Researcher: The site on our target, kynurenine formamidase from Bacillota, includes a helical glycine, with no side chain to cover its backbone. We start from a 69-residue minibinder.

Target sequence: MEIIDLTYTIDKDIPVWPGTPKPRLGSLCSYGKDGFRETALELTSHMGTHMDAPAHLFAKGKTLEQFPAAHFIGKAVVIDCTGIKEGEYITCKYIEPVRELADAADFLLFRTGWEKFWGQEEYMRRSPGLEVDTAKYIARAGKKGVGIDTMSIDAAEARELPAHKVLLGTNQMVIIENLCRLKELGSGLSDLIALPLKYEYADGAPVRAMAYI

Starting binder: DLEAFRQRAEEKLRELLAAGASSEKRVEFAVNLYDDPNASLSEQLELLEVINEIFTEEEIQAFFRRLPD

In silico complex, binder last:
Amino acid sequence: MEIIDLTYTIDKDIPVWPGTPKPRLGSLCSYGKDGFRETALELTSHMGTHMDAPAHLFAKGKTLEQFPAAHFIGKAVVIDCTGIKEGEYITCKYIEPVRELADAADFLLFRTGWEKFWGQEEYMRRSPGLEVDTAKYIARAGKKGVGIDTMSIDAAEARELPAHKVLLGTNQMVIIENLCRLKELGSGLSDLIALPLKYEYADGAPVRAMAYI
Amino acid sequence: DLEAFRQRAEEKLRELLAAGASSEKRVEFAVNLYDDPNASLSEQLELLEVINEIFTEEEIQAFFRRLPD
């Protein structure tokens, strides 16, 4: 059994949407003054490797703390989308090579290869995302969630967040964004664990995502 | 007009509920609106807002299960 950590470190330089503050990791206590170190964390709920709840887009949608913990654990399969180019959408054609595994999985993890741009300007530009018909297919299948190695499940060119709305509109699905190291999971089923920070009214939260292979 | 579409959809679904229509009937009405070949993407997304306002969790899940491939 091997554990793959699918999570980026939150540091002062992680990508954020324009107008969104960078994380602050401030010294609250120091060894010299206090005899121990303690950090004051200033984070936003959709920062770094994180999970979206239905409440992100739907006023009556579930918040993350309303899901049972078991919802954040399940079988996952990586959907290899690395042939995708800038400005293209992830269609159901990418699912077909692994359809039987995708049918058995609780989570579909979309690997675009955009991980190579983490920390670079290109990461936020023309990133691929789900075509709305792909999101509709997934929503009908009753998955626990999806994951992706880009900033958003919606393509950079999409308007009005159609993939988010379809998936979160089920009021049962979560979305994991900014995953890394999906290549290391291979093409079979893995055991995904993606545990969000538990806080009140959570529309999203940073997550520690990992998989057993 | 999306506002008019939302208003008509919400009003009809609430009327069905008040008239004692079953969850199955109300879900069927929503599915027919969503799957209408003349429905725009914007109308489909707006309908998802409506059902998240007025359906139970079970009805939302039934809606998605009944959508055609």

How do the two meet?

Modeller: All structures and binding effects here are computed, not measured. The binder's third and fourth helices lie around that glycine, the target's Gly169, and its neighbours Val166 and Thr170. The binder's tail reaches the target's Arg140.

Researcher: How does the Leu41→Arg candidate bind compared with the starting design?

Modeller: About equally well, by prediction, so the start is kept. In the binder's third helix, arginine rests against the target's Val132 as leucine does, perhaps because its hydrocarbon stem can stand in for leucine.

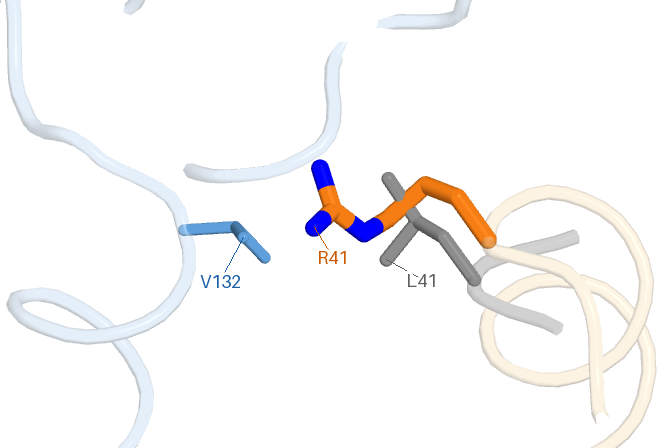
Leu41→Arg beside the target's Val132, with the old side chain gray, the new one orange and target residues blue. Only one of the repeated predictions is pictured each time, with dashes for its possible hydrogen bonds; the discussion ignores those that don't recur across predictions.

Researcher: Does Leu41→Tyr/Glu57→Asp/Pro68→Arg make a better binder?

Modeller: No, a worse one in the model. Tyr41 reaches the target's Pro162 as well as Val132. Asp57, in the fourth helix, keeps the salt bridge to the target's Lys62 and adds a hydrogen bond to Asn171. In the tail, residue 68's backbone bond moves from Arg140 to Lys136. These contacts don't explain the decline.

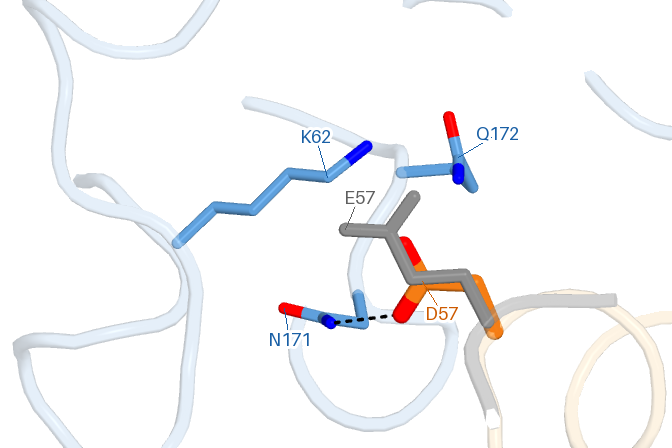
Glu57→Asp with the target's Lys62, Asn171 and Gln172.

Researcher: Does Leu48→Val/Gln61→Thr/Pro68→Glu strengthen the hold on the target?

Modeller: No, predicted binding weakens. In the third helix, Leu48 packs against the target's Val166, while the shorter valine meets only Phe58. Thr61 swaps packing on the target's Gln172 for a hydrogen bond, and Glu68's backbone bonds to Lys136. Lost hydrophobic reach is a plausible cause, though the substitutions aren't separated.

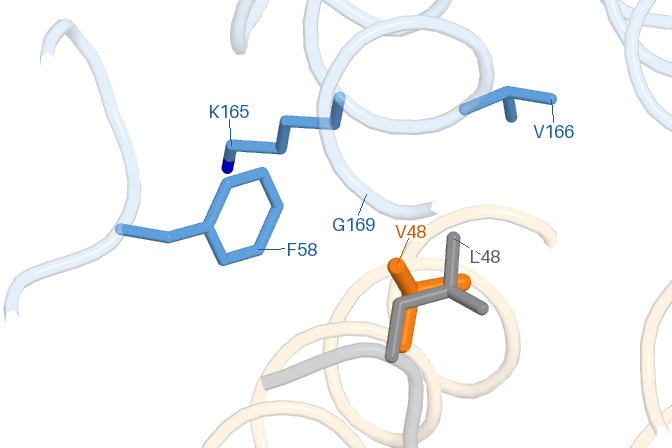
Leu48→Val with the target's Phe58, Lys165, Val166 and Gly169.

Researcher: Is Phe64→Tyr an upgrade or a downgrade?

Modeller: A predicted upgrade, and it becomes the best design so far. This fourth-helix ring still covers the target's Ala139, Gly169 and Thr170, but now also touches Val166 and hydrogen-bonds to its backbone. The hydroxyl probably adds a polar anchor without disturbing the ring's fit. The binder's Glu49 also gains a salt bridge to Lys165.

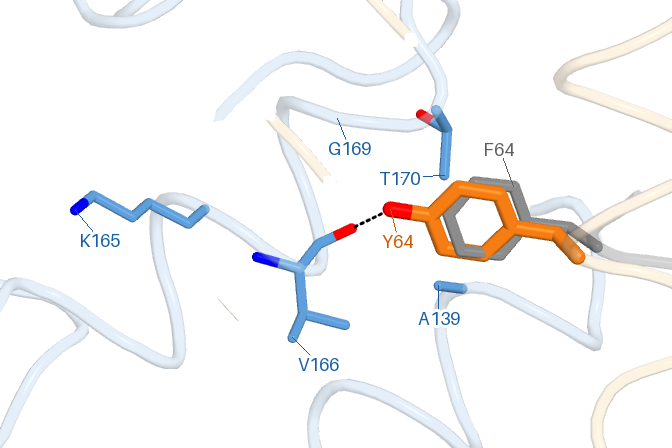
Phe64→Tyr with the target's Ala139, Lys165, Val166, Gly169 and Thr170.

Researcher: With Tyr64 carried forward, is Arg65→Lys favourable or unfavourable?

Modeller: Neither; it looks neutral in the prediction and isn't kept. Arg65, in the fourth helix, only grazes the target's Arg140, and lysine makes no lasting contact, so there seems little to lose.

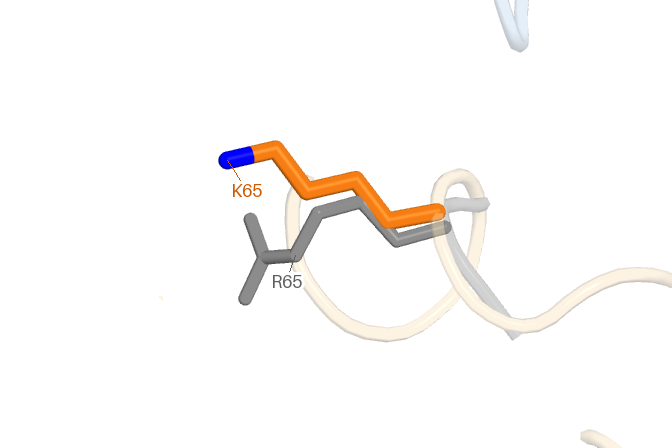
Arg65→Lys, with no target residue near enough to be drawn.

Researcher: Your verdict on Glu53→Asp/Leu67→His/Pro68→Tyr?

Modeller: Detrimental, as computed. In the third helix, Asp53 keeps a backbone bond to the target's Lys60 but loses glutamate's packing and salt bridge. The tail loosens too: Leu67's packing on Lys136 goes, along with the backbone bonds from residues 67 and 68 and Asp69's salt bridge to Arg140. Either region could be responsible.

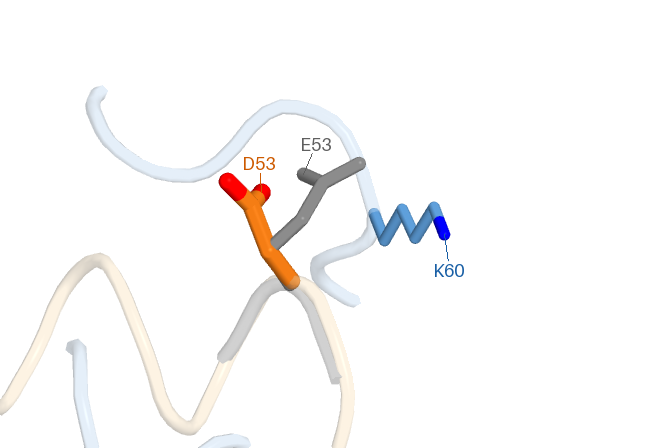
Glu53→Asp beside the target's Lys60.

Researcher: How does Leu45→Met/Pro68→Gln/Asp69→Lys compare with the best design so far?

Modeller: It is expected to bind more weakly. Met45, in the third helix, retains leucine's contacts with the target's Pro162 and Lys165, and Gln68 retains the backbone bond to Lys136. Lys69 gives up the salt bridge and puts a positive charge near the target's Lys136 and Arg140. Repulsion may contribute, but that substitution isn't isolated.

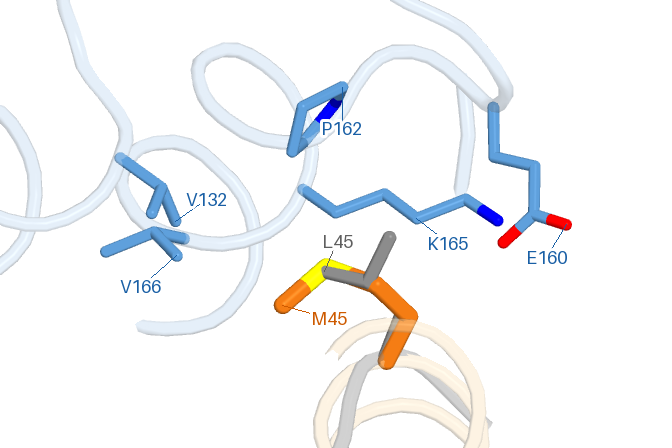
Leu45→Met with the target's Val132, Glu160, Pro162, Lys165 and Val166.

Researcher: Does Asp69→Glu improve the binder?

Modeller: No, it is predicted to be much the same, so Asp69 stays. The longer acid loses the salt bridge and only brushes the target's Arg140. That suggests this bridge, at an exposed chain end, is worth little.

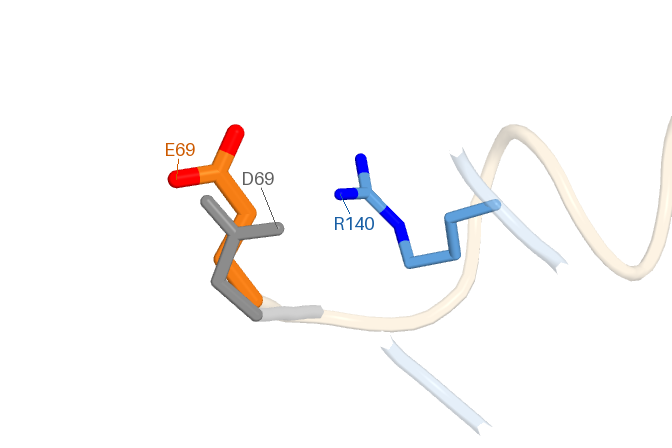
Asp69→Glu beside the target's Arg140.

Researcher: Does Asn52→Asp/Tyr64→Phe/Asp69→Val tighten the grip?

Modeller: No, modelled binding gets far weaker. Asn52, in the third helix, packs against the target's Phe58 and Gly169 and hydrogen-bonds to the glycine's backbone. Aspartate, which lacks the amide donor, leaves Gly169 and bonds to Lys60's backbone. Phe64 gives up Val166, and Val69 scarcely reaches Arg140. Undoing the tyrosine probably costs something, and losing both backbone anchors together may explain the size of the drop.

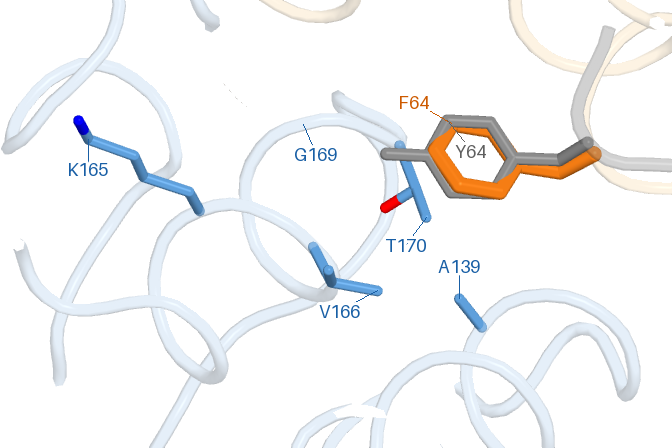
Tyr64→Phe with the target's Ala139, Lys165, Val166, Gly169 and Thr170.

Researcher: Would Tyr64→Trp be an upgrade or a downgrade?

Modeller: A large predicted downgrade. Tryptophan still touches the target's Ala139, Val166 and Thr170, but no longer packs on Gly169, and its hydrogen bond goes to that glycine's backbone instead of Val166's. The binder's tail also slips off Lys136. I infer that the spot suits a single ring, ideally with a hydroxyl, and that indole is too bulky.

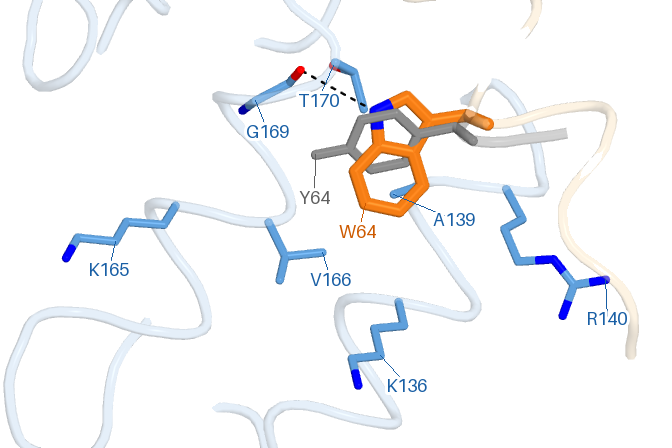
Tyr64→Trp with the target's Lys136, Ala139, Arg140, Val166, Gly169 and Thr170.

Researcher: Is Ile60→Ser favourable for binding?

Modeller: Strongly unfavourable, by prediction. Ile60, in the fourth helix, packs against the target's Thr170. With serine, the binder can't be placed reliably, so there are no new contacts to read. A small polar residue may leave a gap at the interface or weaken the binder's own helix packing.

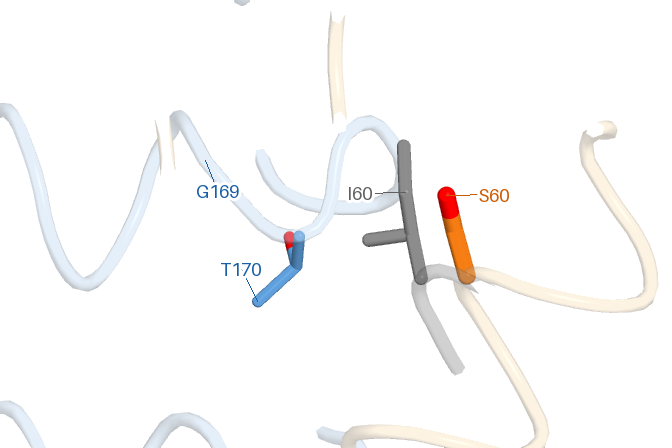
Ile60→Ser with the target's Gly169 and Thr170.

Researcher: What is the verdict on Glu53→Asp/Arg66→Asn/Pro68→Ser?

Modeller: Beneficial in the model, making it the best design so far. Asp53 again keeps only its backbone bond to the target's Lys60. Residue 66, ending the fourth helix, has no stable contact before or after, and Ser68 preserves the backbone bond to Lys136. Tyr64 gains a backbone bond to Arg140, perhaps through a repositioned helix end. No single substitution can take the credit, but the Lys60 salt bridge looks dispensable.

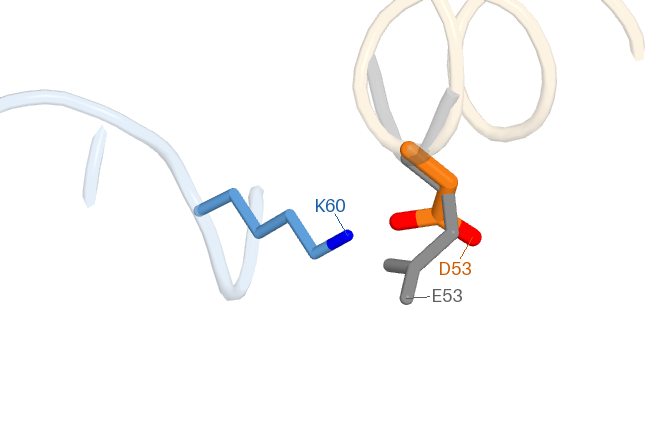
Glu53→Asp next to the target's Lys60.

Researcher: Keeping those three, how does Leu48→Val/Leu67→Gln/Ser68→Trp compare?

Modeller: It is predicted to bind far more weakly. Leu48 here spans the target's Phe58, Lys165 and Val166, and valine again reaches only Phe58. Gln67 loses leucine's hold on Lys136 and Arg140, although Trp68 packs against both. Both Val48 candidates lose Val166 and fare worse, which casts suspicion on the shorter side chain without isolating it.

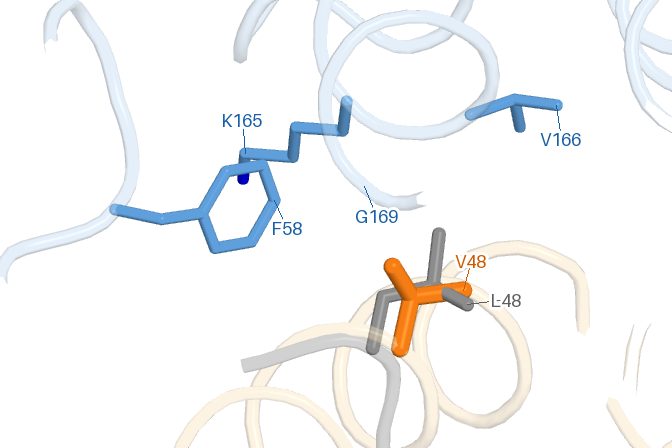
Leu48→Val among the target's Phe58, Lys165, Val166 and Gly169.

Researcher: Does Tyr34→Glu/Leu41→Phe/Asn52→Ser give a better binder?

Modeller: No, a much worse one, as modelled. Tyr34, in the second helix, makes little contact, whereas Glu34 forms a salt bridge with the target's Lys136. Phe41 matches leucine's contacts with Val132 and Pro162. Ser52 keeps Phe58 but loses both packing and hydrogen bonding at Gly169. That loss echoes the Asp52 candidate and is the likeliest cause, though both come with other substitutions.

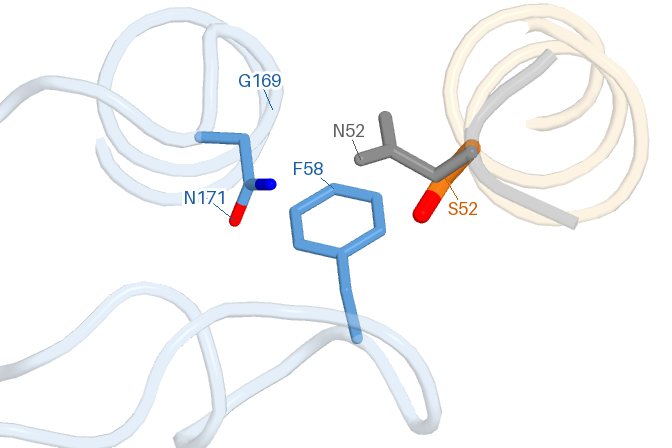
Asn52→Ser with the target's Phe58, Gly169 and Asn171.

Researcher: Does Leu67→Pro strengthen binding?

Modeller: No, computed binding falls. This tail position loses its packing on the target's Lys136 and its backbone bond to Arg140. Proline has no backbone NH and restricts the chain, which may pull the tail out of place. The histidine and glutamine candidates lose the same contacts, suggesting that side-chain fit matters too.

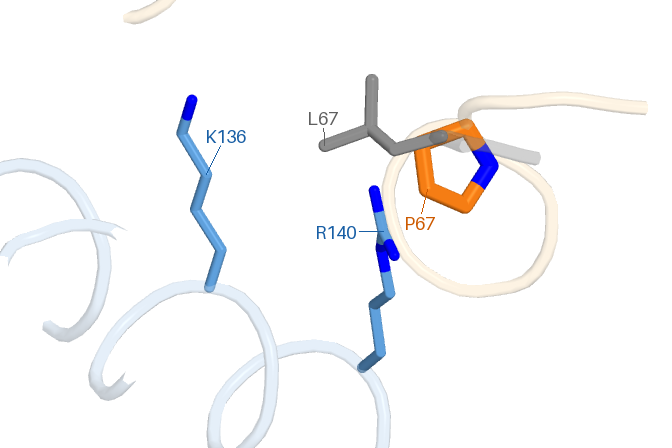
Leu67→Pro with the target's Lys136 and Arg140.

Researcher: Is Tyr34→Phe/Leu67→Tyr/Asp69→Leu an upgrade or a downgrade?

Modeller: An expected upgrade, and it is kept. Phe34 now packs against the target's Lys136. Tyr67 preserves both of leucine's contacts and adds a hydrogen bond to Lys136's backbone. Leu69 trades the salt bridge for packing on Lys136, Tyr137 and Arg140, while Ser68 loses its backbone bond. Lysine and arginine have long hydrocarbon stems, and covering them plausibly helps, though the three substitutions share the credit.

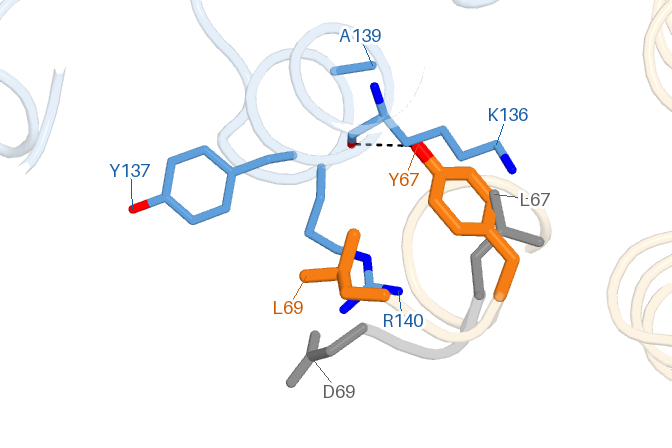
Leu67→Tyr/Asp69→Leu with the target's Lys136, Tyr137, Ala139 and Arg140.

Researcher: Which design is best overall?

Modeller: That one, carrying Tyr34→Phe/Glu53→Asp/Phe64→Tyr/Arg66→Asn/Leu67→Tyr/Pro68→Ser/Asp69→Leu. It is predicted to bind far better than the start, with a confidently modelled interface.

Final binder: DLEAFRQRAEEKLRELLAAGASSEKRVEFAVNLFDDPNASLSEQLELLEVINDIFTEEEIQAFYRNYSL

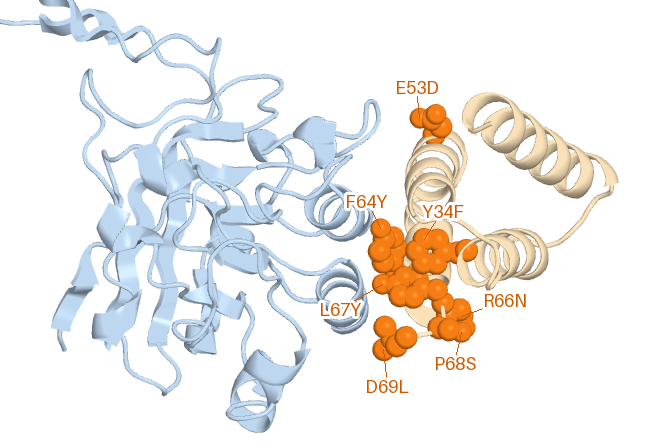
The whole final complex, with the target pale blue, the binder pale orange and the side chains that differ from the start as orange spheres.

Researcher: So what does this target want from a binder?

Modeller: The predictions favour close packing from the target's Val166 to Thr170, anchored by hydrogen bonds to its backbone. On the binder, the clearest evidence supports tyrosine at 64 and isoleucine at 60. Asparagine at 52 for Gly169 and leucine at 48 for Val166 also look important, on evidence from combined substitutions. Around the target's Lys136 and Arg140, the predictions favour leucine or tyrosine at binder position 67, and probably hydrophobic residues at 34 and 69. The salt bridges from 53 and 69 appear expendable. Avoid tryptophan at 64, serine at 60 and proline at 67, and be wary of shortening 48, replacing the amide at 52 or ending the tail with a positive side chain.